The starting design is a 68-residue minibinder that rests its second and third helices against pyridoxamine 5'-phosphate oxidase from Pseudomonadota.

Starting design: GEEENKERIRKLAEKLLKEGKMSPEFVKFFEEHILDEMGGKFTEEEVKLIAKHQPVILNQYGNPDDDQ

Target: MMISDDCQWSQQEILSFLAAAKIPLRASFCNTKNEPMICSLWFKSDGITLWAASHENSYLIKQLKHNQTISFEVSTNEYPYKGVRGKATVELVKNNADAILHELIDKYLGNSNNQLATWLLSRASNEYAIKITPSHINSWDFSDRMPDQQQ

Co-folded model of the target and the binder:
Amino acid sequence: MMISDDCQWSQQEILSFLAAAKIPLRASFCNTKNEPMICSLWFKSDGITLWAASHENSYLIKQLKHNQTISFEVSTNEYPYKGVRGKATVELVKNNADAILHELIDKYLGNSNNQLATWLLSRASNEYAIKITPSHINSWDFSDRMPDQQQ
Amino acid sequence: GEEENKERIRKLAEKLLKEGKMSPEFVKFFEEHILDEMGGKFTEEEVKLIAKHQPVILNQYGNPDDDQ
């Protein structure tokens, strides 16, 4: 995995941001006609490896079976702007999809004591985990470019 | 009963649609796949939680044939 020369964060700072971020990951992928597509995914990190989940019959899984190369971004929409973007290869994995789904529910919903979590878990046998292995990462943090907050 | 519970939740989803908190596409998906499977057993807070996450739910669980 390659970190860009102009990356503002260290590897540890990137890992900390990804582990704490609750904003969805934006993934850009190619459909079967080689057209660019983009979607939002819940994700979790395991070191630099990122994990998402999707139903085996989803449009996303169908396209990822044809082309396993994506770009991704996790970033704030509010000032000061900061985030991580990169390129990755994906692998579709069945055997840990239930565990990944539980972890995503815990991360984004806080617990499994609600009907949304119940519905998601009822579908777990038809889920793929999406293993995202970054090949190149960059980051930005524009806080330093706006030092008037420091006065 | 169950049908009365489903109707109550359909009305709540339509209210959220009118308030701009659910899209028309998501209301259709919610009624056809989530509400039907769960039998209408939702609190208002649970429906709002579902609405908060609607883009992710559509992307991760939507069927392309349902969209076209």

Helix 2 gathers around the target's W119, while helix 3 runs from target N114 and L116 past W42 to H55. All structures and outcomes here come from computational prediction, not measurement. Each trial edits the best binder so far, called the reference.

## Trial 1

In which direction does Q to M at position 60 push predicted binding? Upward, and the edit is kept. This helix 3 residue gives up a hydrogen bond to the backbone of target A53 but gains packing against W42, keeping its own backbone bonds to S54 and H55. A nonpolar side chain may suit this spot better than an amide.

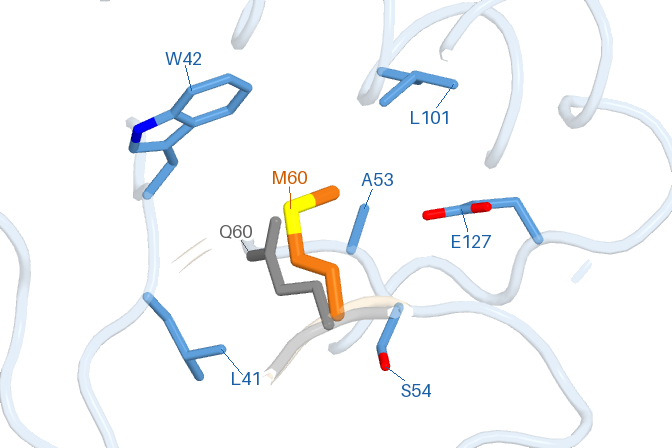
Q to M at position 60, with the old side chain gray, the new one orange, and target residues including W42, A53 and S54 blue. Dashes in these pictures mark polar contacts in a single prediction; some don't hold up in repeat predictions, and the text doesn't count them.

## Trial 2

Does M to A at position 60 make a stronger or weaker predicted binder? Neither; it is about equivalent, and M60 stays. Alanine loses touch with target W42 and A53 but rests on S54 and keeps both backbone bonds, suggesting that side-chain length matters little here.

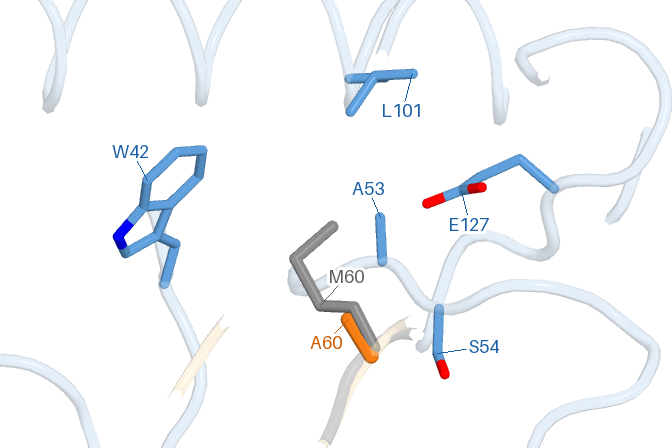
M to A at position 60, near target W42, A53 and S54.

## Trial 3

Would I to S at position 57 hurt the binder's modelled grip? Yes, severely, so I57 stays. In helix 3, isoleucine lies against target L116. Losing that hydrophobic contact is a plausible cause, but the variant cannot be placed reliably on the target.

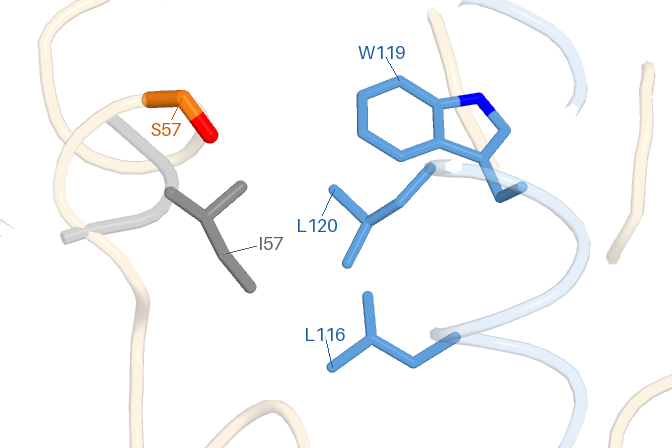
I to S at position 57, overlaid on the reference's pose beside target L116, W119 and L120.

## Trial 4

Where does E to L at position 46 leave predicted binding? Behind the reference, so it is dropped. The helix 3 glutamate touches target N114 and Q115 and hydrogen-bonds to the Q115 backbone. Leucine cannot make that bond and meets L116 instead, while binder M38 and F42 each lose a contact. A polar anchor seems to suit this edge.

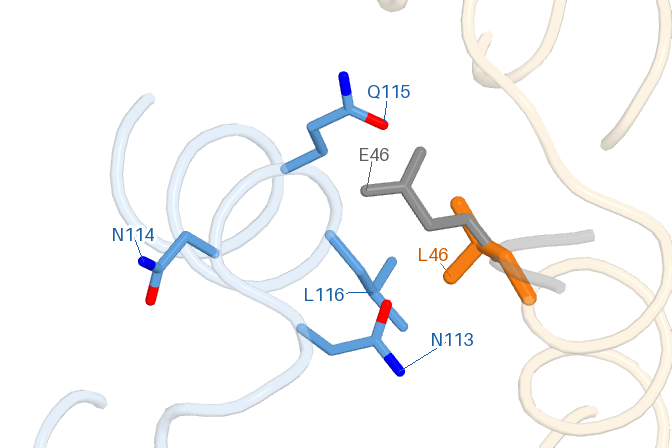
E to L at position 46, near target N114, Q115 and L116.

## Trial 5

Does E to K at position 37 raise, lower or preserve computed binding? It lowers it and is set aside. From helix 2, glutamate hydrogen-bonds to target W119 and forms a salt bridge with R123. Lysine finds no lasting contact, probably because its positive charge faces another.

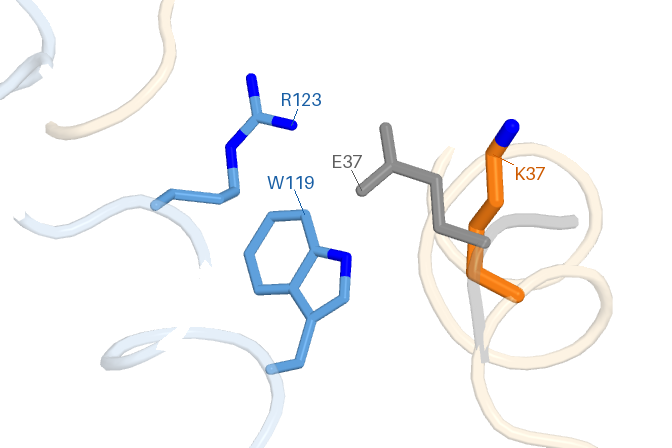
E to K at position 37, near target W119 and R123.

## Trial 6

Which way do Y to P at position 61 and Q to T at position 68 push predicted binding? Downward, and neither is kept. The helix 3 tyrosine touches target H55, W119, L120 and R123 and hydrogen-bonds to E127; proline reaches only H55. Neighboring backbone bonds to the target also vanish, while the binder's last residue merely stops grazing target Y59. Proline is the likelier cause, though it is not tested alone.

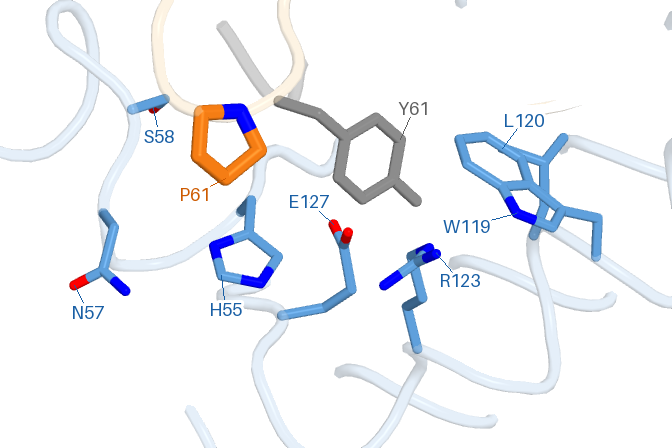
Y to P at position 61, near target H55, W119 and E127.

## Trial 7

With H to V at position 53 and N to G at position 63, is the binder predicted to be stronger or weaker? Neither, so the reference stands. In helix 3, valine still touches target W42 but loses histidine's hydrogen bond to it and the contact with L109. In the following loop, glycine gives up a hydrogen bond to target K62. Both bonds appear dispensable, unless the edits offset each other.

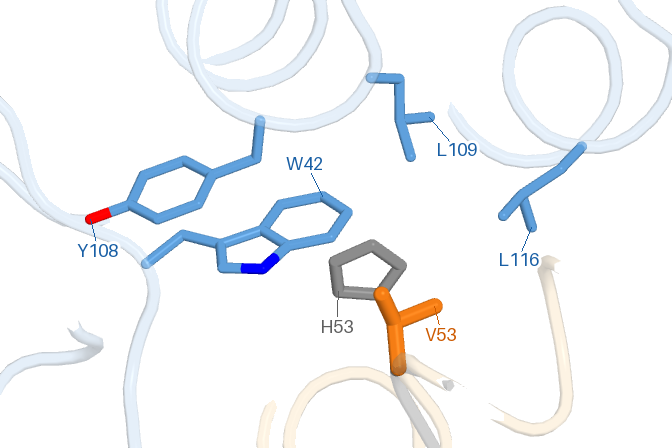
H to V at position 53, near target W42 and L109.

## Trial 8

Would V to A at position 56 loosen the modelled grip? Yes, so it is dropped. Valine reaches from helix 3 into a patch formed by target P24, S40, L41 and W42. Alanine touches only W42, probably leaving this largely nonpolar space underfilled.

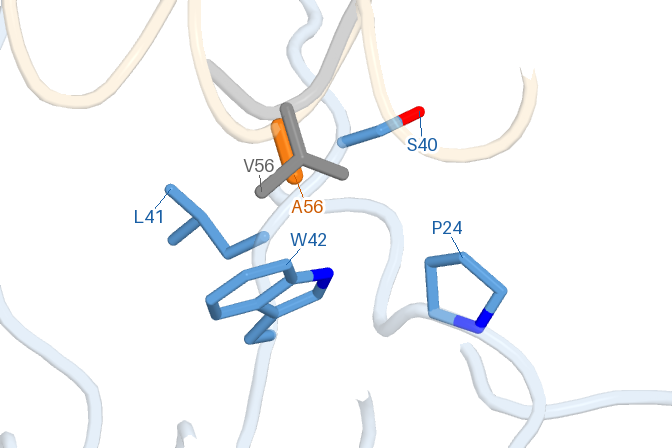
V to A at position 56, near target P24, S40, L41 and W42.

## Trial 9

Where does V to I at position 56 stand in predicted binding? Ahead of the reference, which it replaces. Isoleucine meets the same target residues and may fill the patch more snugly. The contacts alone do not explain the gain, as target W42 loses its hydrogen bond with binder H53 and its packing with M60.

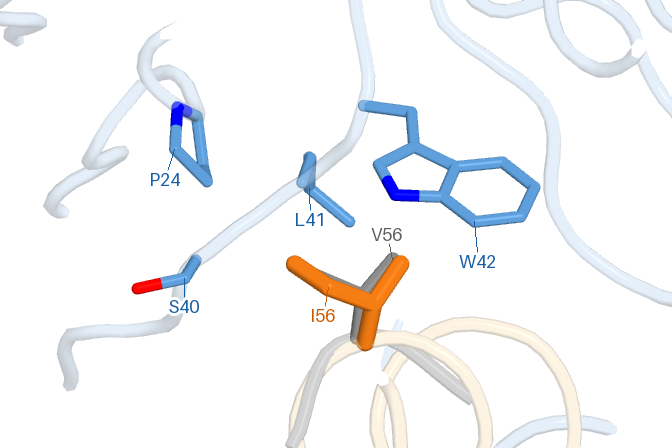
V to I at position 56, near target P24, S40, L41 and W42.

## Trial 10

Is N to S at position 59 expected to raise, lower or preserve binding? To raise it, and the edit carries forward. In helix 3, both residues touch target C39 and hydrogen-bond to the S40 backbone. The contacts show no difference, though serine may make that bond with less crowding.

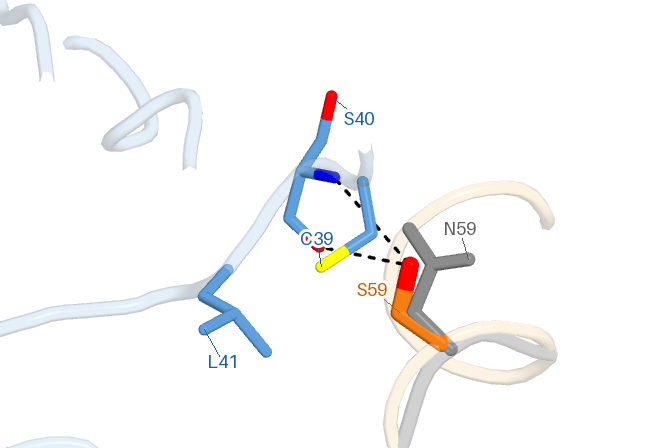
N to S at position 59, near target C39, S40 and L41.

## Trial 11

In which direction do E to F at position 46 and M to I at position 60 move computed binding? Sharply downward; both are dropped. Phenylalanine spreads over target Q115, L116 and W119 without glutamate's hydrogen bond, and binder F29 and H33 lose their hold on W119. Isoleucine keeps the backbone bonds but shifts its packing from target A53 to S54. The bulky ring may disturb helix 2, but either edit could contribute.

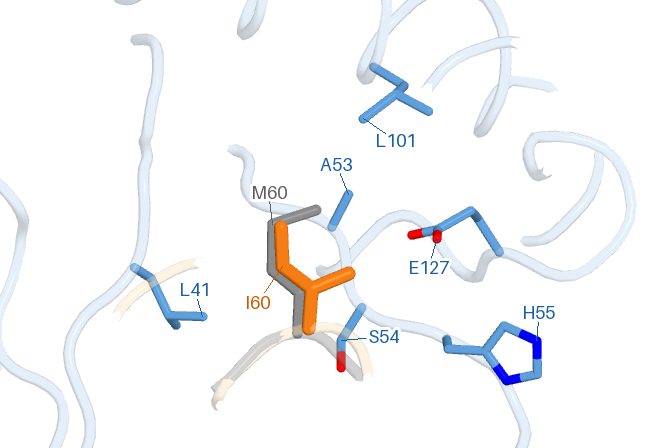
M to I at position 60, near target A53, S54 and H55.

## Trial 12

Which better describes Y to F at position 61, a stronger or a weaker predicted binder? A much weaker one, so Y61 stays. The ring remains against target W119, L120 and R123 but trades H55 for L101 and cannot hydrogen-bond to E127. Binder M60 also loses its bond to target S54. A large side chain beside that acidic E127 may need a polar tip.

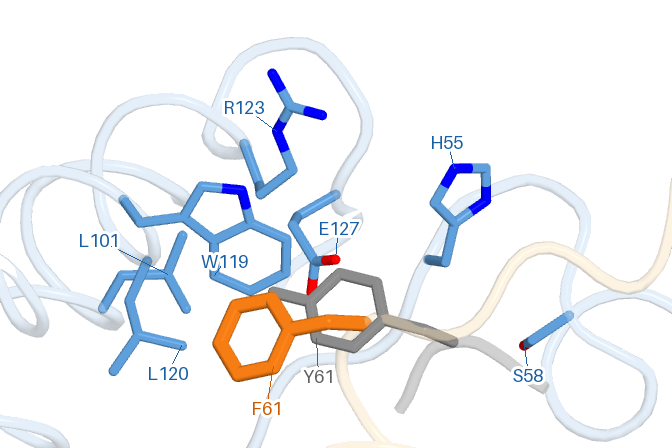
Y to F at position 61, near target L101, W119 and E127.

## Trial 13

Would Y to I at position 61 hurt the predicted grip? Yes, greatly, and the reference is unchanged. Isoleucine still meets target W119, L120 and R123 but loses H55 and E127. Nonpolar bulk again seems a poor substitute for tyrosine.

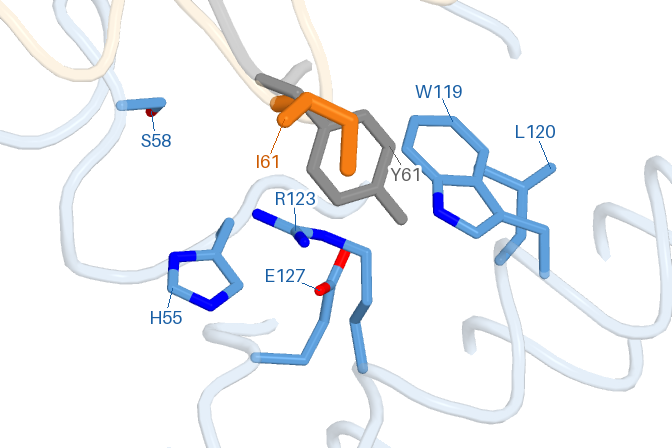
Y to I at position 61, near target H55, L120 and E127.

## Trial 14

Where does I to V at position 56 put modelled binding? About level with the reference, so I56 stays. Valine covers the same target patch, although binder S59 loses contact with target C39. This reverses trial 9, now with S59 present, and the contacts do not explain why the earlier advantage fades.

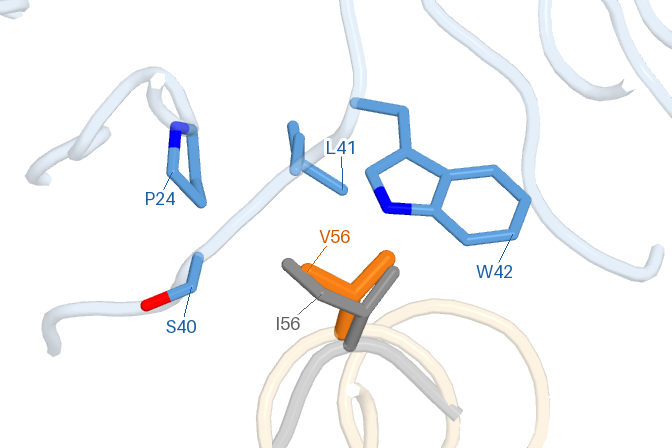
I to V at position 56, near target P24, S40, L41 and W42.

## Trial 15

Does M to L at position 38 raise, lower or preserve predicted binding? It lowers it, so M38 remains. Methionine extends from helix 2 across target Q115, T118 and W119. Leucine misses T118, perhaps because it is shorter and less flexible.

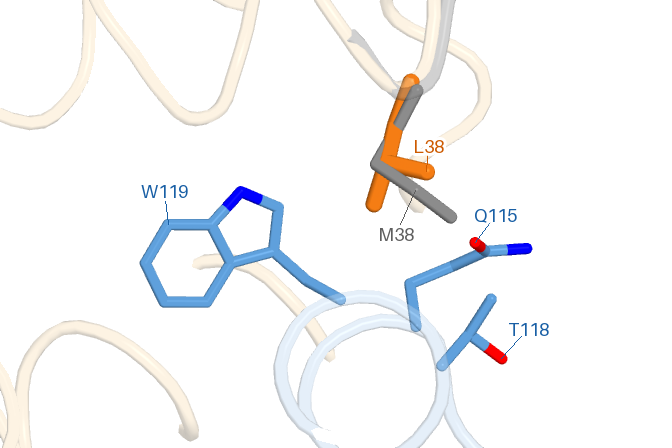
M to L at position 38, near target Q115, T118 and W119.

## Trial 16

Which way do E to D at position 37 and G to A at position 62 push computed binding? Upward, and both carry forward. Aspartate keeps the hydrogen bond to target W119 and the salt bridge with R123, and also nestles against W119. In the loop, alanine retains glycine's backbone bond to target Y59. Closer packing or a stiffer loop could help, but neither edit is isolated.

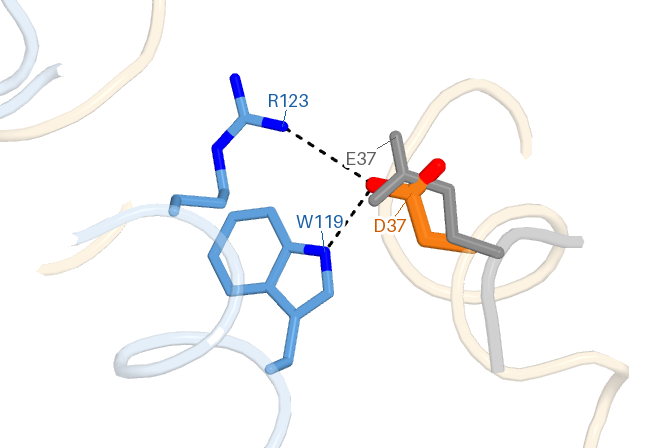
E to D at position 37, near target W119 and R123.

## Trial 17

Does Y to A at position 61 give a stronger or weaker modelled binder? Neither; it is about equivalent, and Y61 stays. Alanine only brushes the target and loses the bond to E127, while binder D37 loses its salt bridge. However, binder M60 gains contact with target W42 and L120, and binder S59 bonds to target S54. A small residue may let its neighbors compensate, though the contacts do not fully explain this tolerance.

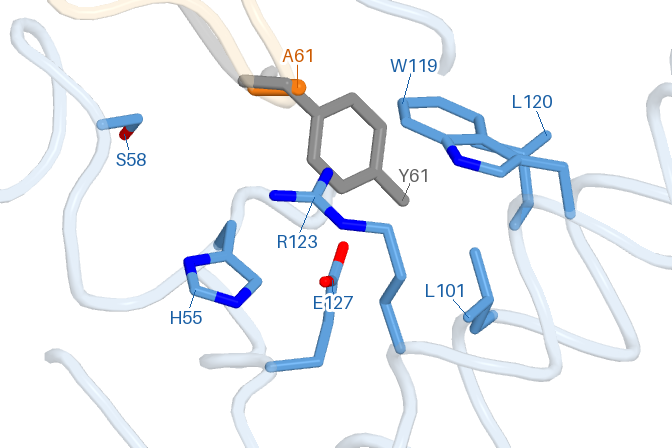
Y to A at position 61, near target H55, W119 and E127.

## Trial 18

Would S to E at position 59 weaken the expected grip? Yes, by a wide margin, so S59 stays. Glutamate still touches target C39 but loses the hydrogen bond to the S40 backbone. The site probably wants a compact hydrogen-bond donor, which charged glutamate is not.

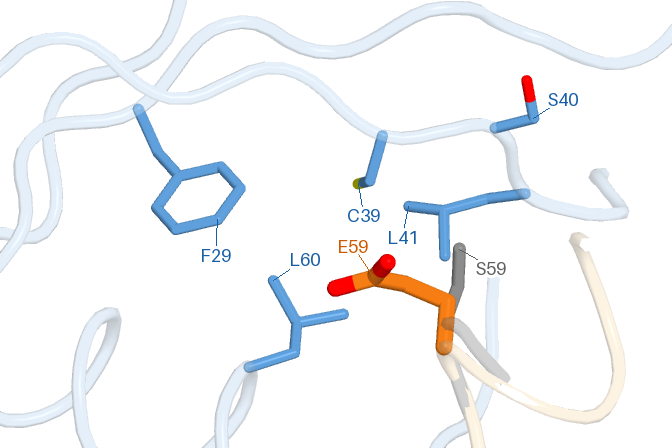
S to E at position 59, near target C39, S40 and L41.

## Trial 19

Where do F to L at position 42 and E to I at position 46 leave predicted binding? Behind the reference, and neither is kept. In the loop between helices 2 and 3, leucine only grazes target Q115, where phenylalanine rests against it. Isoleucine loses target N114 and the bond to the Q115 backbone. Either loss could account for the decline.

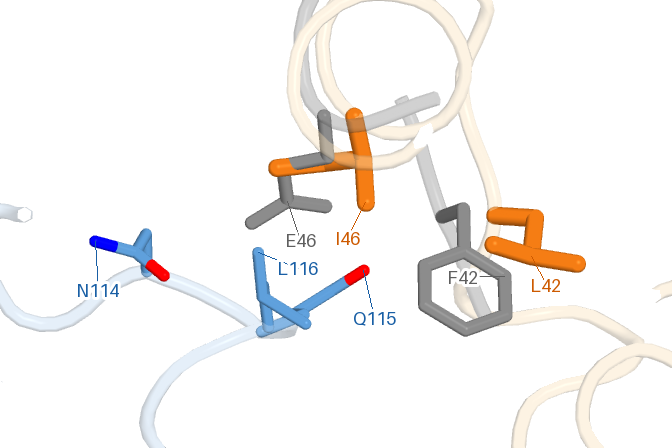
F to L at position 42 and E to I at position 46, near target N114, Q115 and L116.

## The resulting design

The best design comes from trial 16 and is predicted to bind far better than the start, with a confidently modelled interface. It carries the new residues D37, I56, S59, M60 and A62.

Final design: GEEENKERIRKLAEKLLKEGKMSPEFVKFFEEHILDDMGGKFTEEEVKLIAKHQPIILSMYANPDDDQ

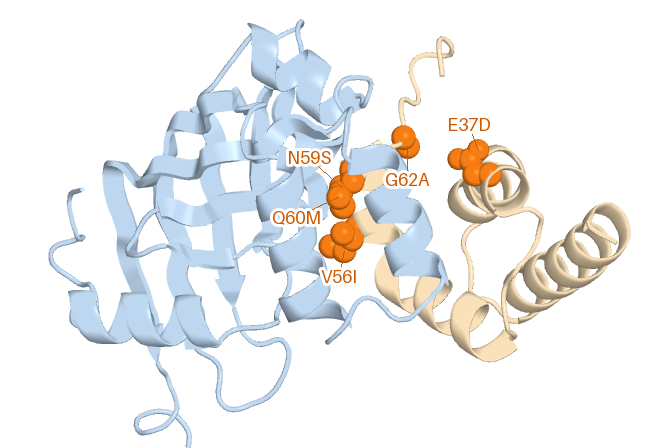
The final complex, with the target pale blue, the binder pale orange, and side chains that differ from the start as orange spheres.

## What this target wants

On binder helix 2, the predictions favor an acidic residue at 37, facing target W119 and R123, and methionine over leucine at 38. Along helix 3, they favor glutamate at 46 to bond with the target's Q115 backbone, isoleucine or valine at 56 to fill the patch beside target W42, and isoleucine over serine at 57. Position 59 does best with serine, a small hydrogen-bonding partner for the target's S40 backbone. Position 60 seems to work mainly through its backbone and accepts methionine or alanine. At 61, tyrosine is favored over phenylalanine and isoleucine, although alanine is tolerated in the final design.

The predictions argue against a positive charge at 37, nonpolar replacements at 46, small side chains at 56 or 57, glutamate at 59, and nonpolar bulk or, probably, proline at 61.